# Side-chain substitutions in a nanobody against a Synechococcus methyltransferase domain

The target, a methyltransferase domain-containing protein from Synechococcus, possibly represented by a single domain: MTYVLGTHSEELERLGRQHQIWQAEAMAAWDKAGFKSGDRLLDLGCGPGFASFDLAKRVGSTGQVLGIDQSPSYITYLNKQAAELQLPQLKA

The starting nanobody (VHH), numbered sequentially rather than by an antibody convention: QVQLVESGGGLVQPRGSLRLSCAASGFTILYSPMSWYRQAPGKEREMVSTILISVDITNYSDSVKGRFTISRDNAKNTVYLHMNSLKPEDTAVYYCNASLLDNDPWGQGTQVTVSS

Here is the predicted structure of the unmutated complex.
């Protein structure tokens, strides 16, 4: 039996709110670092993929984003959402 | 409890327009992908459009691109599908779906019929 702490919708909401709080600062940092279309990027500790989705938009279909996380459930979710959102540049 | 309720379907003439609504409760639409699917009689359910609000991504199937627009009202926790230039082949039951971590709730569906 799989043990689950809290609800999955509450976990997505918590992580999403956390991403939202820092999203503008992250974008500014990526601008200063020179991240651009075609780049190949690594997202360490990607979780369910909020930052990875932002990065995938930035690098575009000619770039690549590889998400890395210890949680198999986050990796499975991220890969599923990348396919549904038609982001072939993103995988984990 | 998590629930999705579709509304706004009906009978419309070719080249007409409709707006479908998907009201969500039990979770916020901001942080999970929200999708519209449709199923015509005798066919498999197919993706129509997906939105992930928090990162501003939208996607459309080739068959509806340029004619349909997905949108939302965050205050009402509701996603919309604006359907324009409707064709008889758009006739189907339209379903709303959310992608939660290991739970993908579906609405009951709303019928759209485009007369020939």
């Amino acid at each position: 039996m799989t043990y689950v702490l809290g609800t999955h919708s509450e976990e997505l909401e918590r992580l999403g709110r956390q991403h939202q709080i820092w999203q503008a600062e992250a974008m500014a940092a990526w601008d200063k670092a020179g991240f651009k279309s075609g780049d190949r990027l690594l997202d360490l500790g990607c979780g369910p993929g909020f930052a990875s989705f932002d990065l995938a938009k930035r690098v575009g279909s000619t770039g690549q984003v590889l998400g890395i996380d210890q949680s198999p459930s986050y990796i499975t979710y991220l890969n599923k959402q990348a396919a549904e959102l038609q982001l072939p540049q993103l995988k984990a | 409890q998590v629930q999705l309720v579709e509304s706004g379907g009906g009978l419309v003439q070719p080249r007409g327009s409709l707006r479908l609504s998907c009201a969500a409760s039990g979770f916020t639409i901001l942080y999970s992908p929200m999708s519209w699917y449709r199923q015509a009689p005798g066919k498999e359910r197919e993706m129509v459009s997906t939105i992930l609000i928090s990162v501003d991504i939208t996607n459309y199937s080739d068959s509806v691109k340029g004619r349909f627009t997905i949108s939302r009202d965050n205050a009402k926790n509701t996603v919309y599908l604006h359907m324009n230039s409707l064709k008889p082949e758009d006739t189907a039951v339209y379903y709303c779906n959310a992608s939660l971590l290991d739970n993908d709730p579906w609405g009951q569906g709303t019928q759209v019929t485009v007369s020939s």

The site was largely helical. The binder's CDR1 lay against the target stretch from Glu13 to Gln20 and also reached Gln81. CDR2 covered a hydrophobic patch at the target's Phe53 and Leu85, edged by Asp54 and Lys57. CDR3 met His8, Leu12, Tyr74 and Tyr77, along with a polar group of Lys80, Gln81 and Glu84.

All structures and effects described here were computed, and none has been confirmed by experiment. Each design was made from, and compared with, the best one so far, called the parent.

## Tyr31→Ser and Ile57→Ser

Replacing the binder's Tyr31 and Ile57 with serine was predicted to weaken binding greatly. In the parent, Tyr31 lay against the target's Glu13, Gly16, Arg17 and Phe50 and hydrogen-bonded to Gln20, while Ile57 rested on Lys57 and Leu85. Serine probably offered too little surface to replace them, although the new complex could not be modelled reliably.

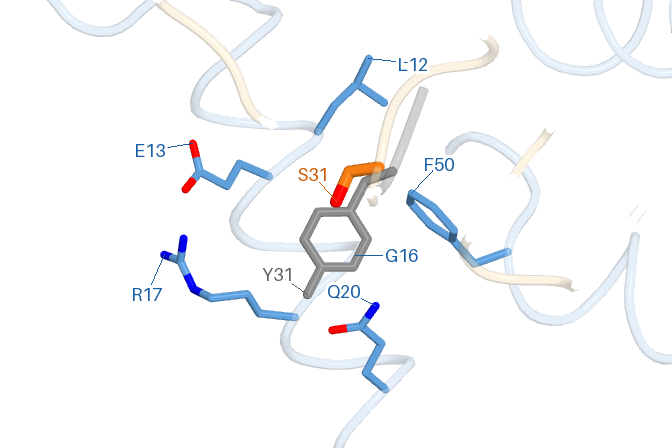
Tyr31→Ser near Glu13, Arg17, Gln20 and Phe50, with the old side chain gray, the new one orange and target residues blue. These views use one predicted model apiece and draw its polar contacts as dashes; the text counts only contacts that most of the models share.

## Ser54→Gly, Ile57→Leu and Leu101→Tyr

The design carrying Ser54→Gly, Ile57→Leu and Leu101→Tyr came out behind in the prediction. Gly54 lost the backbone hydrogen bond to the target's Gln23. Leu57, however, added packing on Phe53, and Tyr101 traded contact with Glu11 for hydrogen bonds to Ser9 and Ser73. Given these gains, the contacts did not readily explain the decline.

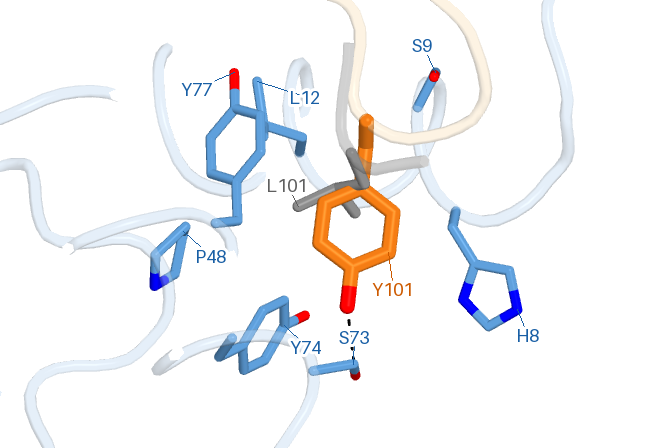
Leu101→Tyr among the target's His8, Leu12, Ser73, Tyr74 and Tyr77.

## Ser54→Trp, Ile57→Val and Ser99→Arg

With Ser54→Trp, Ile57→Val and Ser99→Arg, the modelled interaction got weaker. Trp54 left the target's Gln23 for Phe50 and Phe53, and the shorter Val57 only grazed Lys57 and Leu85. Ser99 had hydrogen-bonded to Gln81 and Glu84. Arginine formed a salt bridge with Glu84 but brought positive charge close to Lys80, which may have offset the benefit.

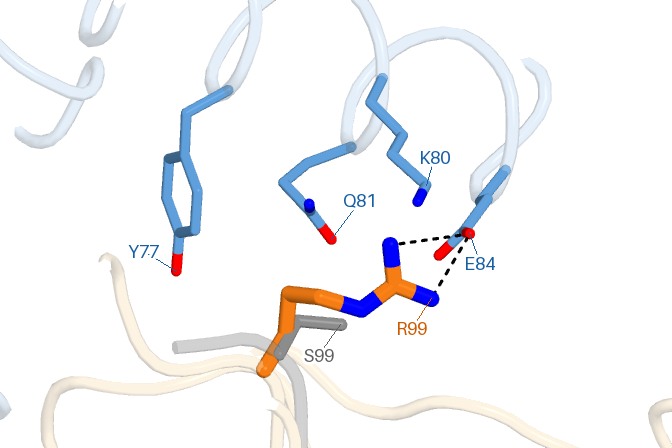
Ser99→Arg beside the target's Tyr77, Lys80, Gln81 and Glu84.

## Tyr31→Gln, Val55→Asp and Ile57→Glu

Together, Tyr31→Gln, Val55→Asp and Ile57→Glu fell far behind in the prediction. No dependable binding arrangement emerged. The substitutions removed an aromatic ring and put carboxylates where aliphatic groups had covered the target's Phe53 and Leu85. Burying charge on such a surface is generally costly, even with a lysine nearby.

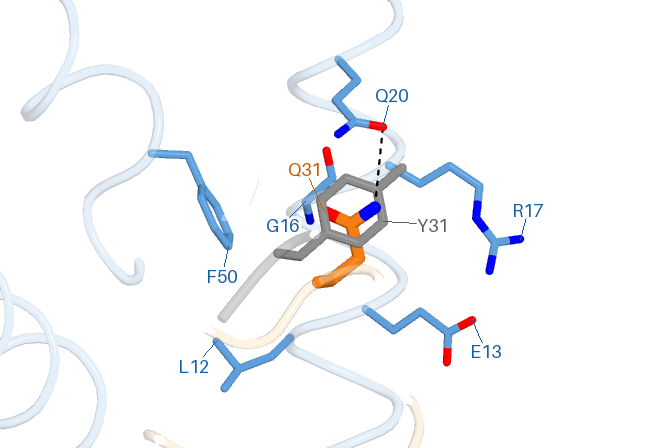
Tyr31→Gln near the target's Glu13, Arg17, Gln20 and Phe50.

## Pro33→Val and Ser54→Phe

Pro33→Val with Ser54→Phe was predicted to weaken binding. Valine lay against the target's Gln81 as proline had. Phe54 packed on His19, Gln20 and Gln23, but the backbone hydrogen bond to Gln23 disappeared, as did bonds from the binder's Asp56 to Lys57 and Ser99 to Glu84. The added packing apparently did not compensate.

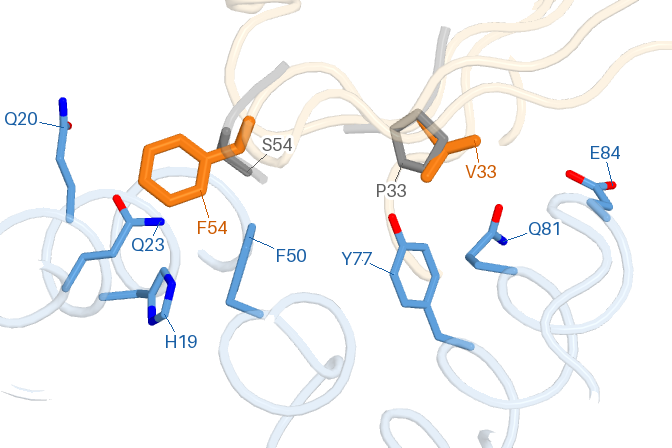
Ser54→Phe and Pro33→Val with the target's His19, Gln20, Gln23 and Gln81.

## Gly26→Thr, Pro33→Asp and Ser54→Gln

The modelled interaction became much weaker with Gly26→Thr, Pro33→Asp and Ser54→Gln. Position 26 remained peripheral. Asp33 hydrogen-bonded to the target's Gln81 but sat near the like charge of Glu84, a plausible penalty. Gln54 exchanged the Gln23 bond for contact with Phe50, and neighbouring CDR2 residues lost contacts with the target's Asp54 and Lys57.

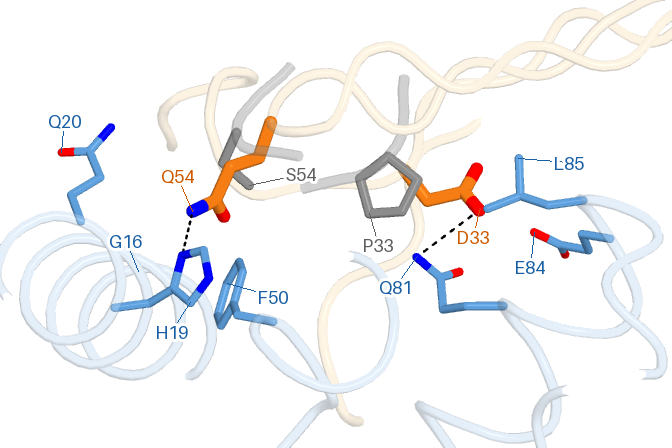
Ser54→Gln and Pro33→Asp with the target's Phe50, Gln81 and Glu84.

## Phe27→Tyr, Asp56→Glu and Asp102→Thr

Combining Phe27→Tyr, Asp56→Glu and Asp102→Thr lowered predicted binding. Tyr27 settled against the target's Ser9 and Glu13, where phenylalanine had made little contact. Glu56, though, lost the backbone hydrogen bond to Lys57, and Thr102 touched His8 without aspartate's hydrogen bond. These polar losses may have outweighed the new packing.

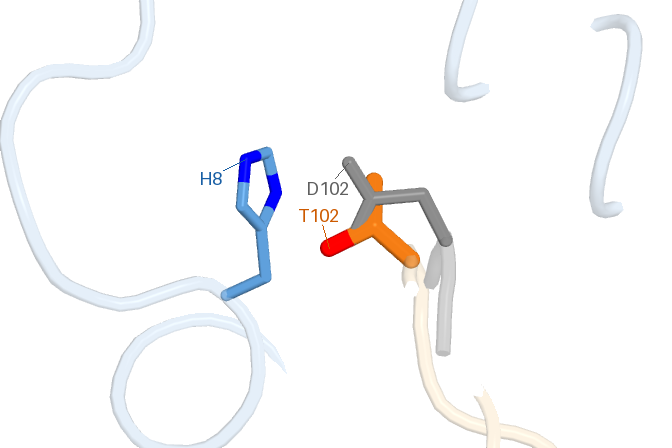
Asp102→Thr beside the target's His8.

## Pro33→Arg and Ser99→Asp

Pro33→Arg with Ser99→Asp was predicted to strengthen binding, and this design became the parent. Where proline had only packed on the target's Gln81, Arg33 hydrogen-bonded to it and extended over Glu84 and Leu85. Asp99 gave up bonds to Tyr77 and Glu84 but formed a salt bridge with Lys80, perhaps easing that lysine's proximity to Arg33.

The binder's Val2 also gained a backbone hydrogen bond with the target's Tyr3, while CDR2 lost some contacts. The pair seemed to complement the mixed charges of this helix, but neither substitution was tested alone.

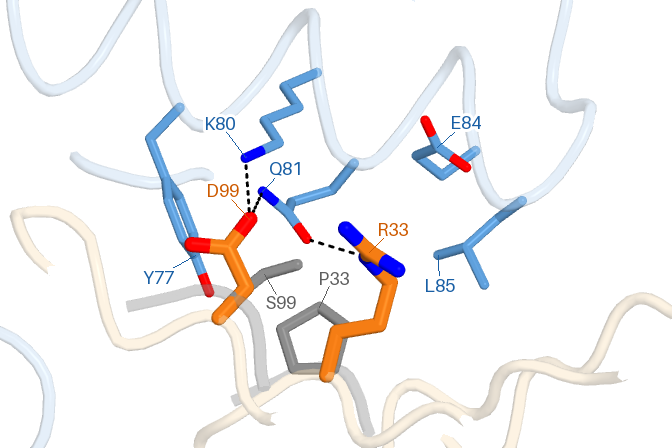
Ser99→Asp and Pro33→Arg facing the target's Lys80, Gln81, Glu84 and Leu85.

## Arg33→Val, Ile53→Trp and Asp99→Gln

Arg33→Val, Ile53→Trp and Asp99→Gln left the design far behind its new parent in the prediction. Val33 retained only packing on the target's Gln81. Gln99 replaced the Lys80 salt bridge with a hydrogen bond, and Trp53 reached Gly49, Phe50 and Phe53 from a previously unengaged position. The binder's Val2 lost its contacts. Losing arginine's reach was one possible cause among several.

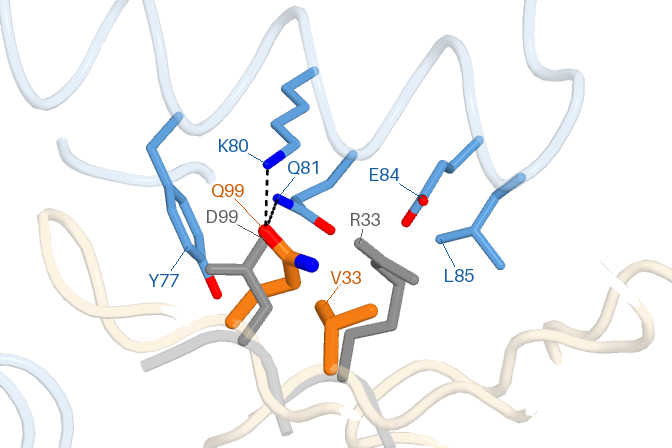
Asp99→Gln and Arg33→Val near the target's Lys80, Gln81, Glu84 and Leu85.

## Thr50→Pro, Asn103→Leu and Asp104→Trp

Predicted binding was essentially unchanged by Thr50→Pro, Asn103→Leu and Asp104→Trp, so the parent was kept. Pro50 packed more closely on the target's Glu84 and Leu85, as did Leu103 on Tyr3 and Leu5. Trp104 gave up the salt bridge to Lys80, while the binder's Arg33 gained one with Glu84. Gains and losses may have cancelled.

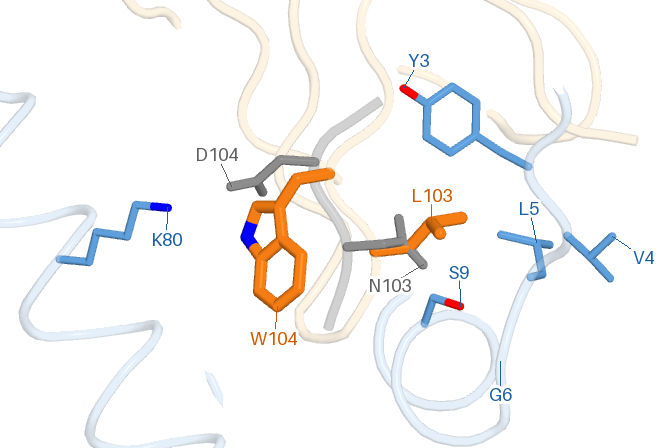
Asn103→Leu and Asp104→Trp near the target's Tyr3, Leu5 and Lys80.

## Tyr31→His, Leu100→Gly and Asn103→Ile

A large drop in predicted binding followed Tyr31→His, Leu100→Gly and Asn103→Ile. His31 preserved tyrosine's packing but not its hydrogen bond to the target's Gln20. Gly100 lost the backbone bond to Ser9, and Ile103 gained contact with Leu5. A ring alone may not have sufficed at position 31, and glycine could also have loosened CDR3.

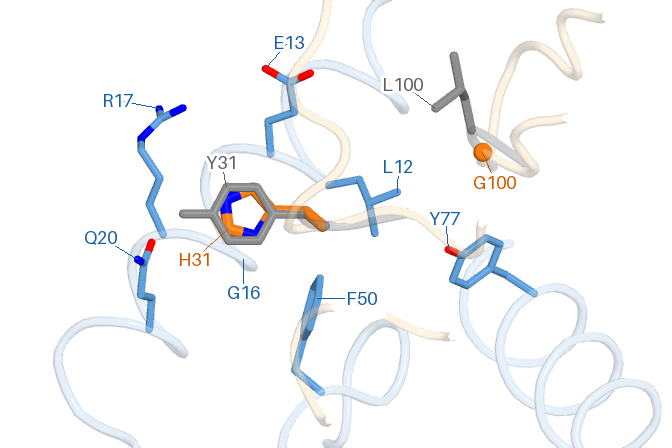
Tyr31→His and Leu100→Gly with the target's Leu12, Glu13, Gln20 and Tyr77.

## Gly26→Ala, Ser32→Gly and Asn103→Ser

Gly26→Ala, Ser32→Gly and Asn103→Ser weakened the modelled interaction. None of the original residues had more than brushed the target, and Ala26 and Ser103 made no persistent contact. The binder's Val2 nevertheless lost its hold on the target's Tyr3 and Val4, suggesting an indirect effect.

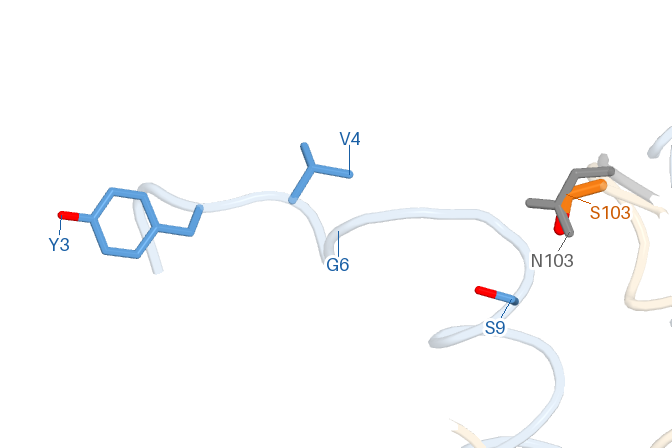
Asn103→Ser near the target's Tyr3, Val4 and Gly6.

## Leu52→Pro and Leu100→Met

The pair Leu52→Pro and Leu100→Met was predicted to weaken binding severely. Leu52 had covered the target's Phe53 and Leu85, and the backbone of Leu100 had bonded to Ser9. Proline restricts the backbone and could have distorted CDR2, but the modelled complex was too uncertain to show this or to clear methionine.

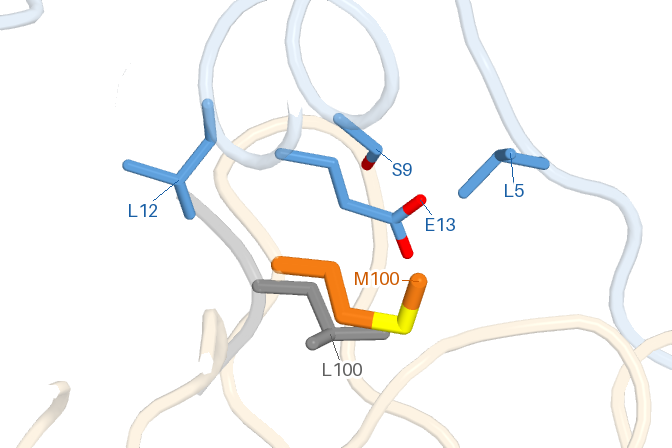
Leu100→Met near the target's Leu5, Ser9, Leu12 and Glu13.

## Phe27→Asn, Asp99→Ile and Leu101→Phe

With Phe27→Asn, Asp99→Ile and Leu101→Phe, the design came out far behind in the prediction. Asn27 gained a hydrogen bond to the target's Glu13, and Phe101 exchanged Leu12 for Ser73. Ile99 lost the polar bonds to Lys80 and Gln81, which a hydrocarbon side chain cannot make. That probably contributed, alongside the loss of the binder's Val2 contacts.

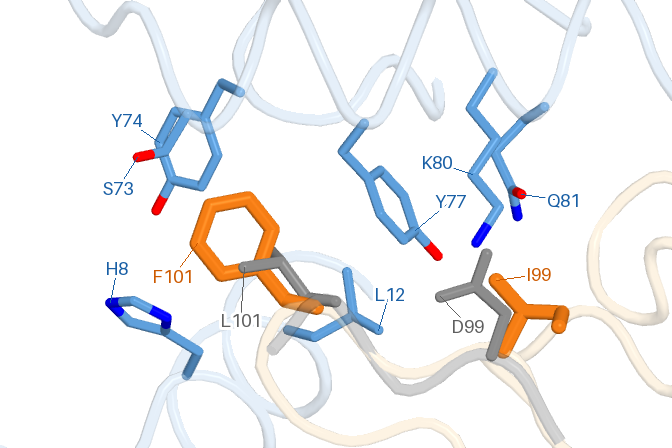
Leu101→Phe and Asp99→Ile with the target's His8, Tyr74, Tyr77, Lys80 and Gln81.

## Ser32→Ala, Arg33→Pro and Val55→Ala

The modelled interaction got weaker with Ser32→Ala, Arg33→Pro and Val55→Ala. Ala32 stayed marginal, and Ala55 kept valine's contacts with the target's Phe53 and Lys57. Pro33 surrendered the hydrogen bond to Gln81 and the reach to Glu84 and Leu85. Although CDR2 regained backbone bonds, the result was consistent with arginine being useful here.

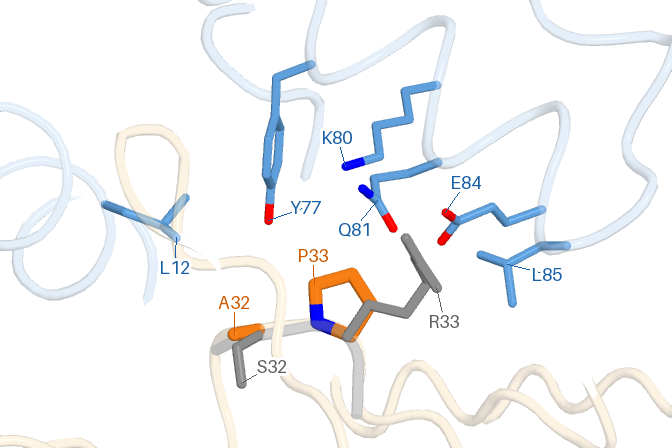
Arg33→Pro and Ser32→Ala near the target's Tyr77, Gln81, Glu84 and Leu85.

## Ile57→Ala and Asp102→Met

Ile57→Ala and Asp102→Met together reduced predicted binding. Isoleucine had spanned the target's Lys57, Leu85 and Leu87, whereas alanine reached only Leu85. Met102 lost aspartate's hydrogen bonds to His8 and Ser9, and the binder's Val2 disengaged. Both replacements seemed poorly matched, one too small and the other too nonpolar.

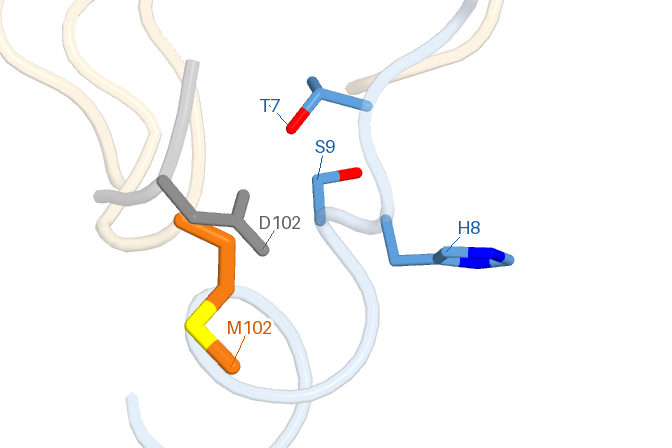
Asp102→Met beside the target's Thr7, His8 and Ser9.

## Thr28→Lys, Val55→Ser and Leu101→Met

Thr28→Lys, Val55→Ser and Leu101→Met came out ahead in the prediction, and all were carried into the next parent. Ser55 kept valine's contacts and added a hydrogen bond to the target's Asp54, a sensible fit at the hydrophobic patch's polar edge. Flexible Met101 lay against His8, Tyr74 and Tyr77, exchanging Leu12 for Ser73.

Lys28 lost threonine's close contact with Glu13 and formed no salt bridge. Elsewhere, the binder's Leu30 met Gln20 and Ser54 recovered its bond to Gln23. The credit could not be divided among the substitutions.

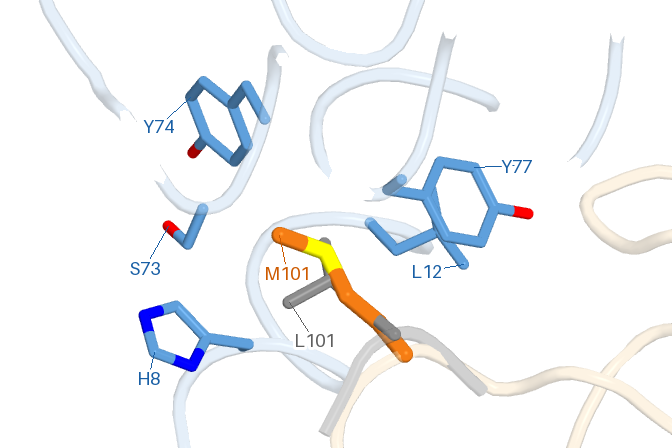
Leu101→Met among the target's His8, Leu12, Ser73, Tyr74 and Tyr77.

## Arg33→Pro, Asp99→Asn and Leu100→Gly

Arg33→Pro, Asp99→Asn and Leu100→Gly were predicted to weaken binding sharply. Pro33 again touched only the target's Gln81. Asn99 hydrogen-bonded to Gln81 and Glu84 but no longer engaged Lys80 or Tyr77, and Gly100 lost the Ser9 bond. With the binder's N-terminal contacts also diminished, the decline probably reflected several losses.

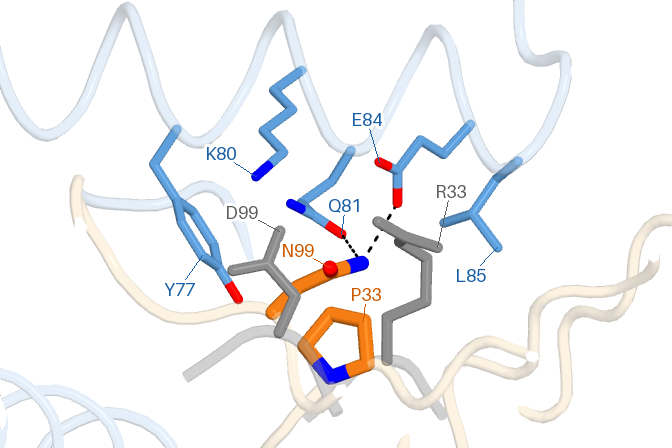
Arg33→Pro and Asp99→Asn facing the target's Tyr77, Lys80, Gln81 and Glu84.

## Phe27→Trp, Asn59→His and Asp99→Gln

The modelled interaction got stronger with Phe27→Trp, Asn59→His and Asp99→Gln, and the design replaced its parent. Phenylalanine had only grazed the target's Leu5, whereas the larger Trp27 covered Leu5, Ser9, Leu12 and Glu13. His59 stayed against Leu85 and Gln86 but lost a hydrogen bond to the Glu84 backbone.

Gln99 traded the Lys80 salt bridge for a hydrogen bond, packed on Gln81 and bonded to Tyr77 through its backbone. The binder's Arg33 now formed a salt bridge with Glu84 and no longer crowded Lys80. Gln99 had earlier appeared in a much poorer design with Val33 and Trp53, so its value may have depended on its companions.

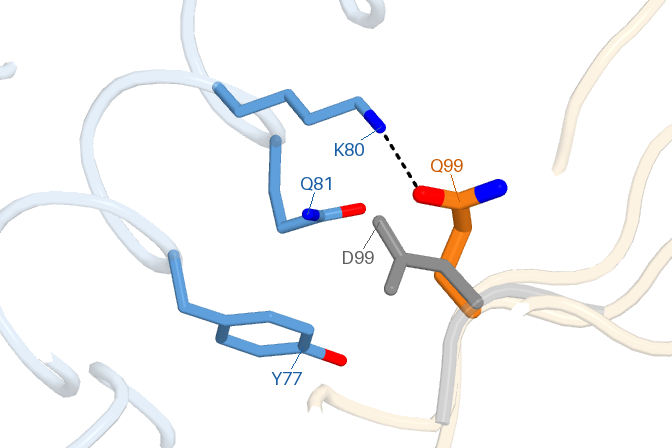
Asp99→Gln beside the target's Tyr77, Lys80 and Gln81.

## The resulting nanobody

This last design was the best overall, with a confidently modelled interface and predicted binding far stronger than at the start. It carried Phe27→Trp, Thr28→Lys, Pro33→Arg, Val55→Ser, Asn59→His, Ser99→Gln (by way of aspartate) and Leu101→Met.

Its sequence: QVQLVESGGGLVQPRGSLRLSCAASGWKILYSRMSWYRQAPGKEREMVSTILISSDITHYSDSVKGRFTISRDNAKNTVYLHMNSLKPEDTAVYYCNAQLMDNDPWGQGTQVTVSS

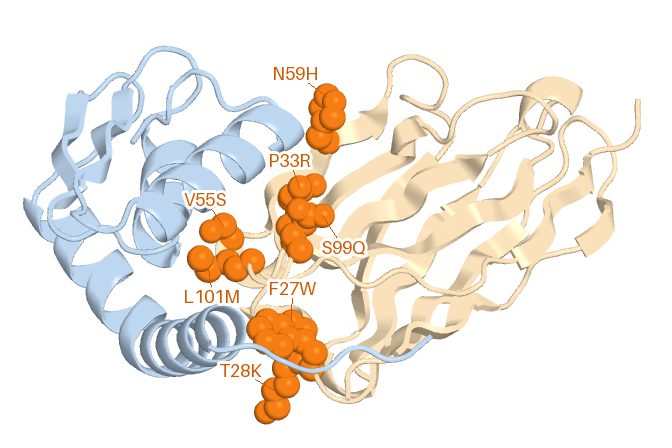
The whole final complex, with the target pale blue, the binder pale orange and side chains that differ from the start as orange spheres.

## What the target asks of a binder

Because substitutions always came in groups, these preferences are inferences. In CDR1, the predictions favored tryptophan at 27 to cover the target's Leu5 and Leu12, tyrosine at 31 to lie along the helix and bond to Gln20, and arginine at 33 to reach Gln81 and Glu84. Every design replacing Tyr31 fell far behind.

In CDR2, they favored Leu52 and Ile57 over the hydrophobic patch at the target's Phe53 and Leu85. Small polar residues suited its rim: Ser54, Ser55 and Asp56, bonding to the target's Gln23, Asp54 and Lys57.

In CDR3, they favored glutamine or aspartate at 99, able to engage the target's Lys80, with Arg33 alongside. They also favored keeping Leu100, an aliphatic residue such as methionine at 101 against Tyr74 and Tyr77, and aspartate at 102 to bond near His8. The better designs also paired the binder's Val2 backbone with the target's Tyr3.

The predictions disfavored designs with acid at 33, arginine or isoleucine at 99, proline at 52, glycine at 100, bulky side chains at 54, aromatic rings at 101, or smaller or charged residues at 57. New contacts often failed to improve predicted binding when existing hydrogen bonds were lost along the way.